The target is a subtilisin inhibitor-like protein from asterids, possibly a single domain of a longer chain. The site is an exposed strand, together with its flanking loops and a few residues from neighboring strands.

Target sequence: MAEKNKEKELSEESPMEPLNIIGFPGHATGKTSWAEVVGLTAEEAERKIKEEMAGVQIQIVPQDAFVTMDYQSNRVRIFVDSSGKVTKPPRIG

The starting design is a 64-residue minibinder: SPSFEIRAKDIDPNDKDAVYYVEDDDGRPYRFKILSYEDGILTIRLVPVDGDESDAEDVILYSN

Modelled complex:
């Protein structure tokens, strides 16, 4: 499905207005990281990322956790401290 | 392969005989033992709770 979205975004005739949606396969802008949400609550960060990346799968992860190495192009892990604040830039993966 | 996280505070890397339990992101339960823990890398031997050693998988996890 991602290839079809990329074709729609890359069409020379595509009239699609500029969108700031990035970091998801098929996004026009290519954003893959959200440094601006560091220090926000997980809820605030999740809301911001979902506004910019439709269909994203959000996982809230404690900062002391080890995570599996699998890569998912539609997932963003949000690492948080014990107060629920984002500790590092969330990224696609 | 399963996707999940393991909180550092929930394990004791000095106890190689300890058995731990985790659920993957789909809710499937596993047990694991620690194989190694160094330099931000955790390696475990993972077995589905309803499985045996023939179902074992060695999994590498990274700290953030």
């Amino acid at each position: 499905m991602a290839e079809k979205n990329k074709e729609k975004e890359l069409s020379e005739e595509s009239p699609m207005e500029p969108l700031n949606i990035i970091g998801f396969p098929g996004h026009a802008t290519g954003k893959t990281s959200w440094a601006e949400v560091v220090g926000l609550t997980a809820e605030e960060a999740e809301r911001k990322i979902k506004e910019e990346m439709a269909g994203v799968q959000i996982q809230i992860v404690p900062q002391d956790a080890f995570v599996t190495m699998d890569y998912q192009s539609n997932r963003v892990r949000i690492f948080v401290d014990s107060s629920g604040k984002v500790t590092k830039p969330p990224r696609i993966g | 392969s399963p996707s999940f996280e393991i909180r550092a505070k929930d394990i004791d890397p000095n106890d190689k005989d300890a058995v731990y339990y985790v659920e993957d992101d789909d809710g499937r339960p596993y047990r694991f033992k620690i194989l190694s823990y160094e330099d931000g890398i955790l390696t475990i031997r993972l077995v589905p709770v309803d499985g045996d050693e023939s179902d074992a998988e060695d999994v590498i996890l990274y700290s953030n």

All structures and outcomes here are computed by a structural model and remain unverified by experiment.

The binder initially holds the target's D64–T68 stretch from both sides, with backbone hydrogen bonds from its own F4, I6, A8 and Y62. Binder side chains Y37, L42, L61 and S63 gather around the target's F66. Each step edits the binder and is compared with the current lead, at first the starting design.

The first step, R7→S + L61→A, gives a variant predicted to associate far less readily. In the binder's first strand, R7 rests against the target's P62, while L61 in the fifth spans the target's F66, V67 and T68. Serine only grazes the target's A65, alanine keeps just F66, and the binder shifts. Both shorter side chains probably leave surface uncovered.

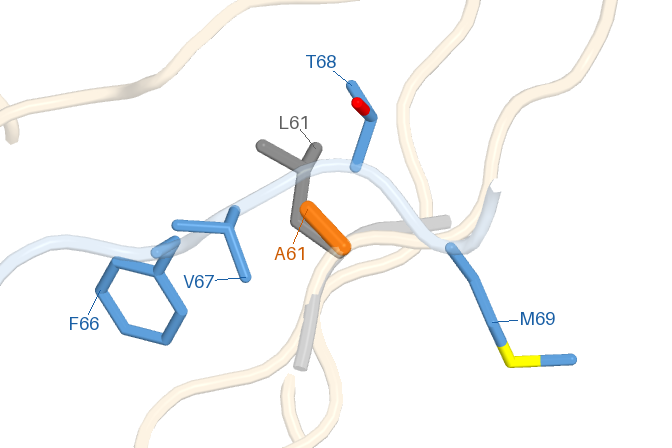
L61→A near target F66, V67, T68 and M69, with the old side chain gray, the new one orange and target residues blue, as in all close-ups. Here and below, any dashes link polar atoms that lie close in one sampled model; the description keeps to bonds found in a majority of the models.

For L42→W + I60→Y, the predicted binding verdict is strongly unfavorable. L42, in the binder's fourth strand, meets the target's F66, and binder I60 skims the target's V67 through M69. With bulky rings at both positions, the model cannot place the binder reliably, perhaps because of crowding.

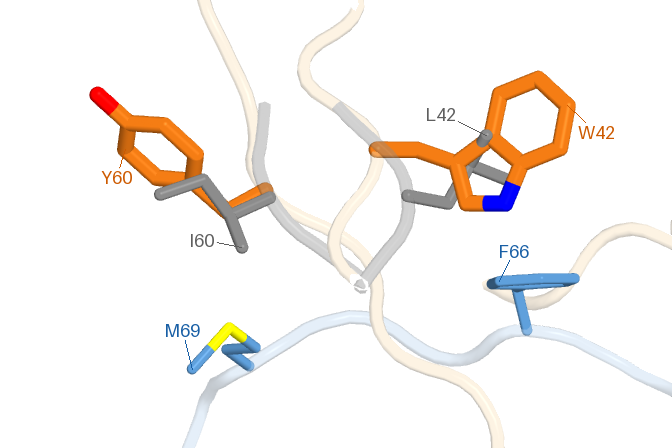
I60→Y and L42→W near target F66 and M69.

When F4→Q + A8→G is applied, binding is expected to weaken sharply. These loop residues bracket the binder's first strand, F4 bonding to the target's T68 and A8 to its D64. No dependable complex emerges. Backbone bonds can survive a substitution in principle, but flexible glycine and polar glutamine may support them poorly.

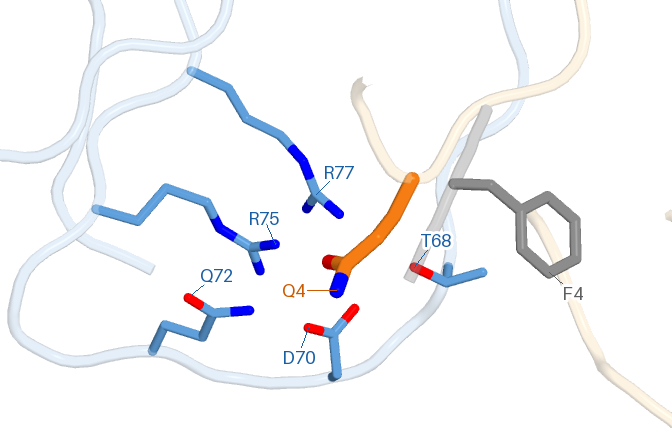
F4→Q overlaid on the earlier pose, near target T68, D70 and R75.

One would expect the S3→F + D25→L variant to bind much more weakly. In the binder's loops, S3 hydrogen-bonds to the target's T68, D70 and R75, and D25 to its Q59. Neither greasy replacement can make such side-chain bonds, and neither finds a lasting partner. The binder moves, and its F4 lets go of the target's T68.

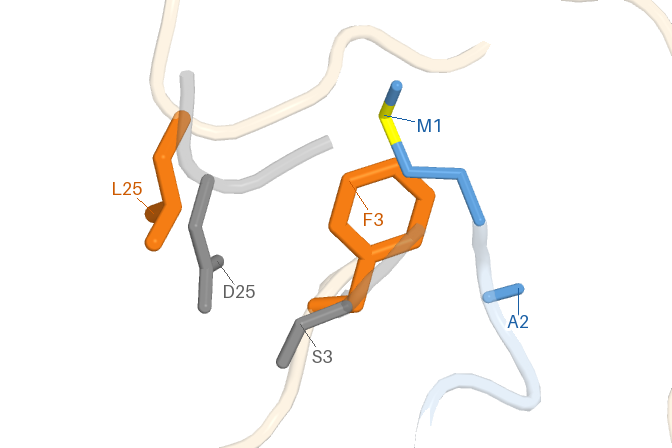
S3→F and D25→L near target M1 and A2, with the old binder overlaid on the new pose.

With P2→Q + L42→I, predicted association falls steeply. Binder position 2 stays on the fringe near the target's T68, and I42 still reaches the target's F66. Yet the binder repositions, and its E5 leaves the target's A65 and V67. The contacts at the edited positions do not explain so large a loss.

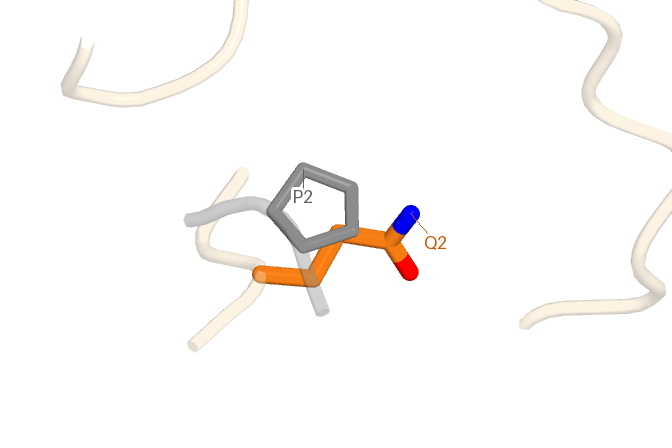
P2→Q, with no target residue close enough to draw.

The modelled verdict on F4→I + K9→N is about neutral, so the lead stays. Isoleucine keeps the backbone bonds to the target's T68 but loses the snug contact, while binder loop position 9 goes from brushing the target's D64 to hydrogen-bonding with it. Gains and losses may cancel, and a ring at position 4 appears dispensable.

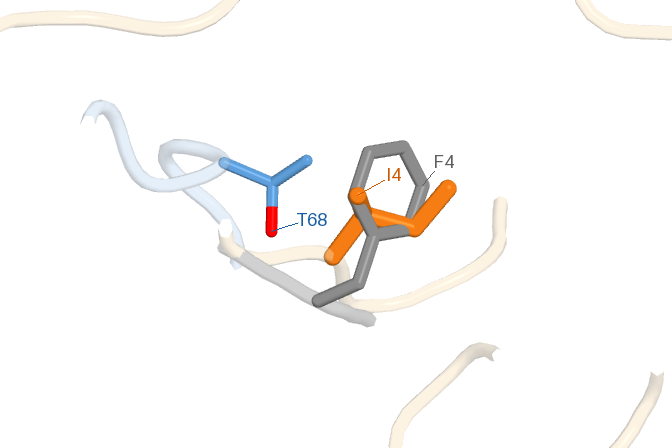
F4→I beside target T68.

Apply I60→G + L61→Q, and the predicted hold on the target becomes much weaker. No reliable placement remains. Glycine tends to destabilize strands, and glutamine puts a polar group where leucine covered the target's F66 and V67, so either edit could be responsible.

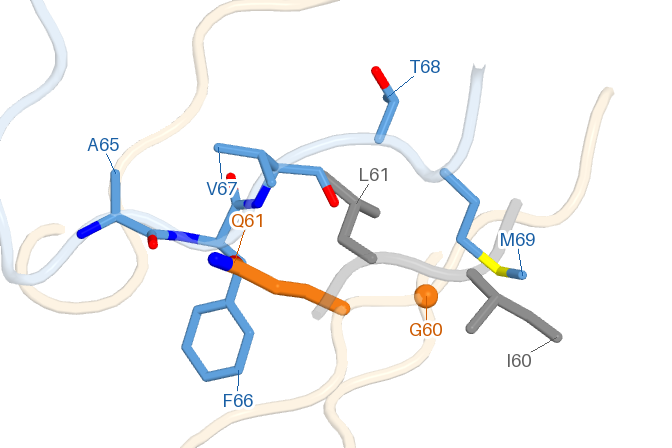
L61→Q and I60→G overlaid on the earlier pose, near target A65 through M69.

The F4→H + E5→D variant is expected to bind far less tightly. Histidine loses the bonds to the target's T68, and the shorter aspartate gives up glutamate's contact with the target's A65 and V67. As the binder slides, its S3 loses its hydrogen bonds too. Aspartate, a poor strand former with little nonpolar surface, plausibly contributes.

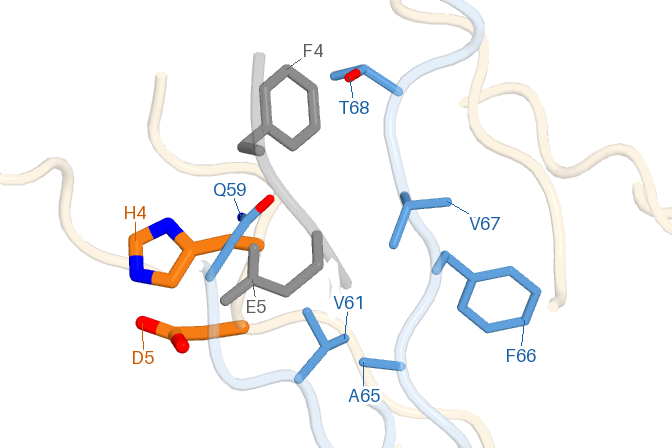
F4→H and E5→D near target Q59, V61 and A65 through T68.

D25→Q + N64→K yields a variant predicted to associate less readily. The binder's terminal N64 bonds to the target backbone at Q63 and A65 and nestles against the target's F79 and K88. Lysine merely brushes K88, a like charge, while binder Q25 loses the bond to the target's Q59. The binder also shifts.

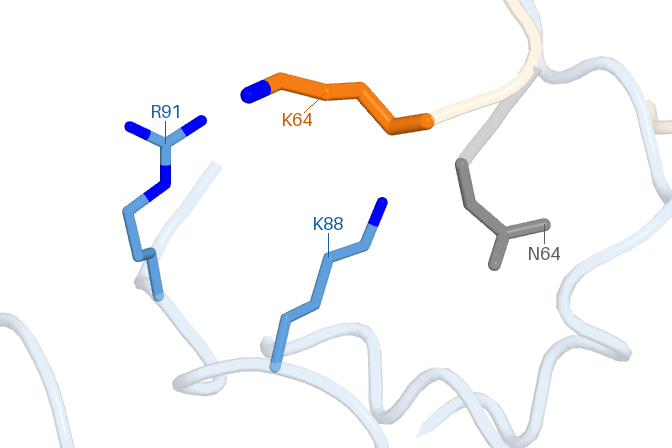
N64→K near target K88 and R91, with the old binder overlaid on the new pose.

For L42→W + S63→F, the computed binding verdict is heavily unfavorable. Both binder positions border the target's F66, and enlarging them leaves no convincing complex. Overfilling that space is a reasonable guess, though tryptophan has now appeared in two such variants and phenylalanine's share is unknown.

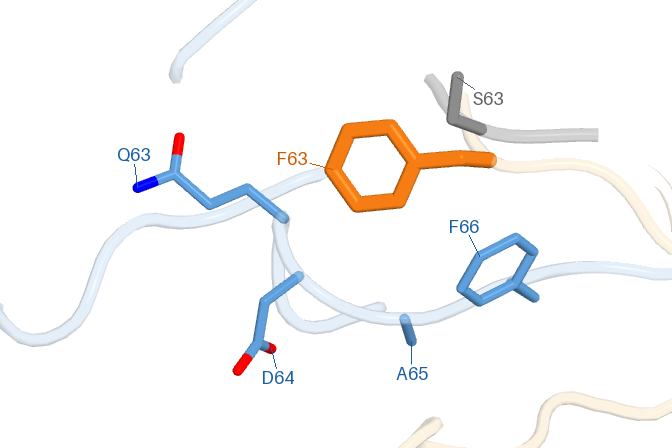
S63→F near target Q63 through F66.

Under L61→M + S63→T, binding is predicted to weaken. Methionine reaches the same target residues as leucine, and threonine stays against the target's F66 while adding a bond to the backbone of its A65. Binder E5 slips off A65, but the contacts offer little else to explain the decline.

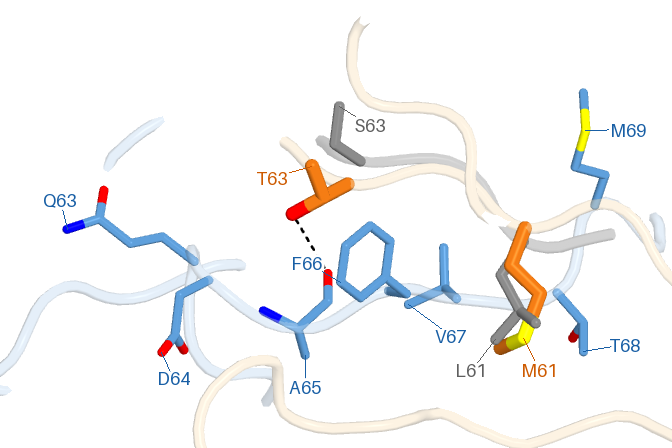
L61→M and S63→T along target Q63 through M69.

One would expect L61→A + N64→S to bind more weakly than the current lead. Alanine again keeps only the target's F66. Serine retains the target's F79 and the bond to its Q63, but drops A65 and K88. The shifted binder gains a backbone bond from its I60 to the target's M69, apparently too little to compensate.

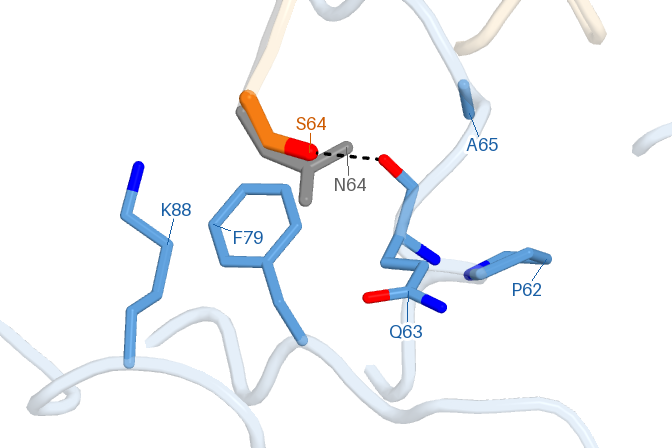
N64→S near target Q63, A65, F79 and K88, with the old binder overlaid on the new pose.

The P2→A + L42→M variant is modelled as associating less readily. Alanine grazes the target's T68 as proline did, and methionine still meets the target's F66. No contact loss explains the result, although leucine may fit the space better than a more flexible chain.

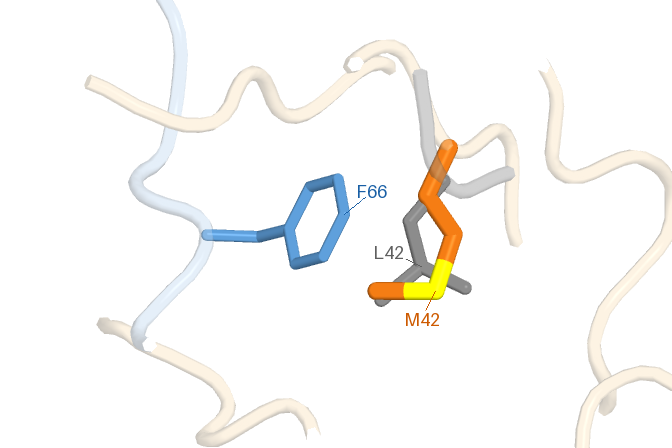
L42→M beside target F66.

For Y62→M + N64→Q, the predicted binding verdict is favorable, and this variant becomes the current lead. In the binder's fifth strand, methionine preserves tyrosine's backbone bond to the target's V67 and its contact with M69. Glutamine keeps only the target's F79, giving up asparagine's hydrogen bonds. These contacts do not account for the gain, and neither edit can be credited alone.

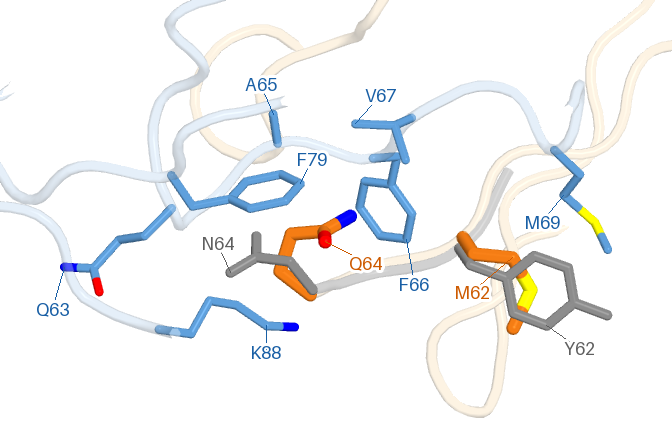
N64→Q and Y62→M near target V67, M69, F79 and K88.

When S3→F + L42→I is applied to this lead, predicted binding weakens drastically. The model finds no trustworthy arrangement. Phenylalanine removes the hydroxyl that engages the target's T68, D70 and R75, and isoleucine changes the branching beside its F66. Both edits have appeared in earlier heavy losses, so the blame cannot be divided.

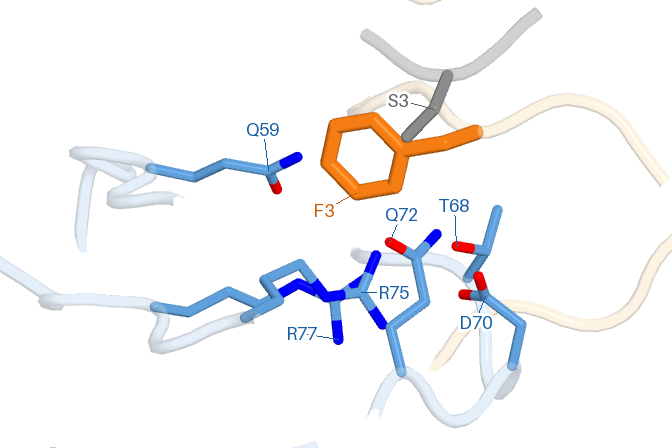
S3→F near target T68, D70 and R75.

The R7→W + L61→F variant would be expected to bind far more weakly. In the current lead, binder R7 lies against the target's P62 and forms a salt bridge with its D64. Tryptophan cannot supply that charge, and phenylalanine may crowd the target's F66. The binder's placement becomes uncertain.

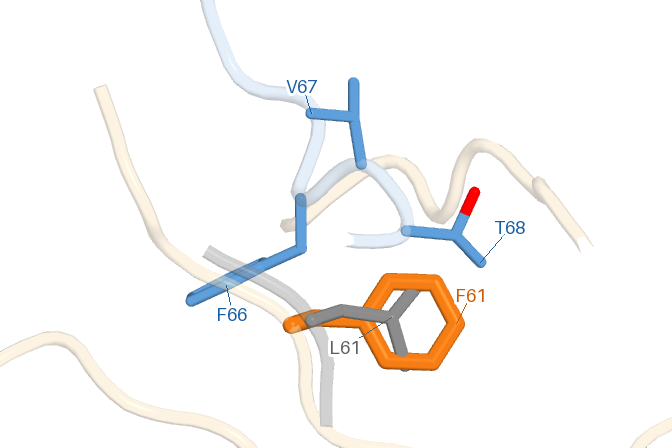
L61→F overlaid on the earlier pose, near target F66, V67 and T68.

With D25→K + V59→T, association is predicted to decline. The lead's D25 bonds to the target's Q59 and pairs with its positively charged R75. Lysine reverses the charge and lies against the target's Q72 instead, while binder position 59 loses a faint touch on the target's T68. The broken charge pair is the likelier cause.

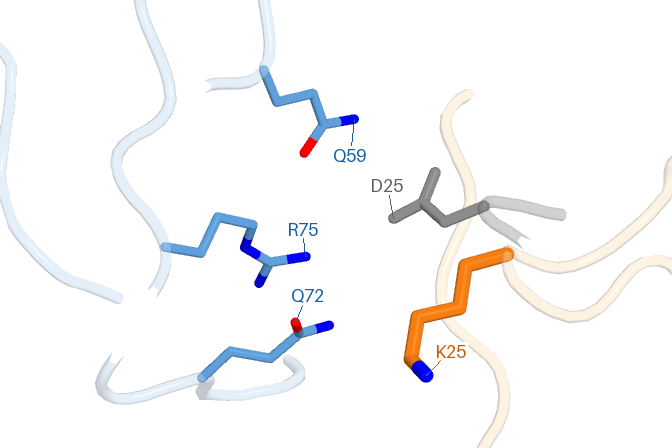
D25→K near target Q59, Q72 and R75.

The computed binding verdict on F4→L + E5→L is favorable, making this the current lead. L4 preserves both the backbone bonds and the close contact with the target's T68. Where binder E5 touched the target's V61, A65 and V67, L5 also reaches Q59 and P62. The binder adjusts, and its S3 releases T68. Leucine plausibly suits this largely nonpolar patch better than a charged residue, though the edits are not tested separately.

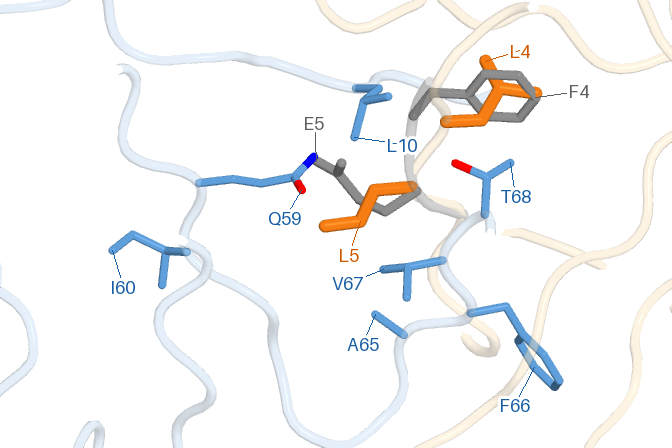
E5→L and F4→L near target Q59 and A65 through T68, with the old binder overlaid on the new pose.

When V19→A + V22→I is applied, predicted binding stays about the same, and the edits are not kept. Both positions lie in the binder's second strand and make no sustained contact with the target before or after, which fits the neutral result.

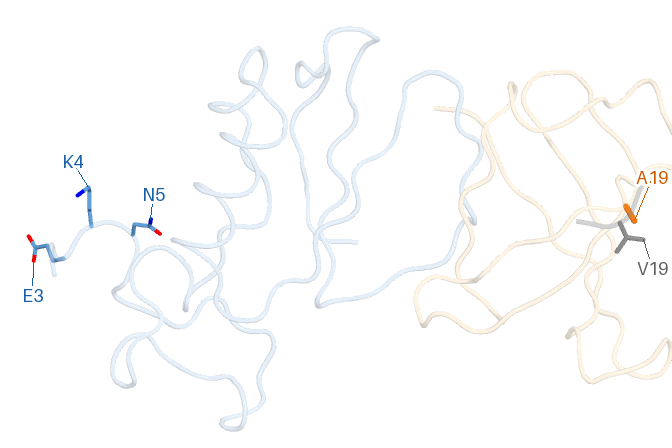
V19→A near target E3, K4 and N5.

The best design overall carries F4→L + E5→L + Y62→M + N64→Q. It is predicted to bind far better than the starting design, with a confidently modelled interface.

Final sequence: SPSLLIRAKDIDPNDKDAVYYVEDDDGRPYRFKILSYEDGILTIRLVPVDGDESDAEDVILMSQ

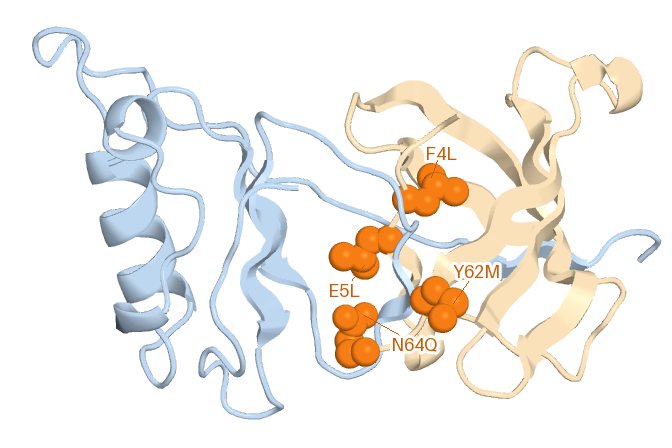
The final complex, with the target pale blue, the binder pale orange and side chains that differ from the start shown as orange spheres.

The predictions favor a binder that pairs with the target's D64–T68 backbone from both sides, through binder positions 4, 6, 8 and 62. Around that frame they favor medium-sized nonpolar side chains: leucines at 42 and 61 against the target's F66, alongside binder Y37 and a small S63; leucine at 4 against the target's T68; leucine at 5 over its V61, P62, A65 and V67; and methionine at 62 against its M69. At the edges they favor polar partners, with binder S3 for the target's D70 and R75, binder D25 for its Q59 and R75, and binder R7 for its D64. Glutamine at binder position 64 is compatible with the target's F79.

Because the edits come in pairs, the cautions apply to combinations more firmly than to single residues. The predictions disfavor adding bulky rings around the target's F66, replacing the leucines at 42 and 61, putting glycine in or beside the pairing strands, and swapping the polar edge residues for greasy or oppositely charged ones.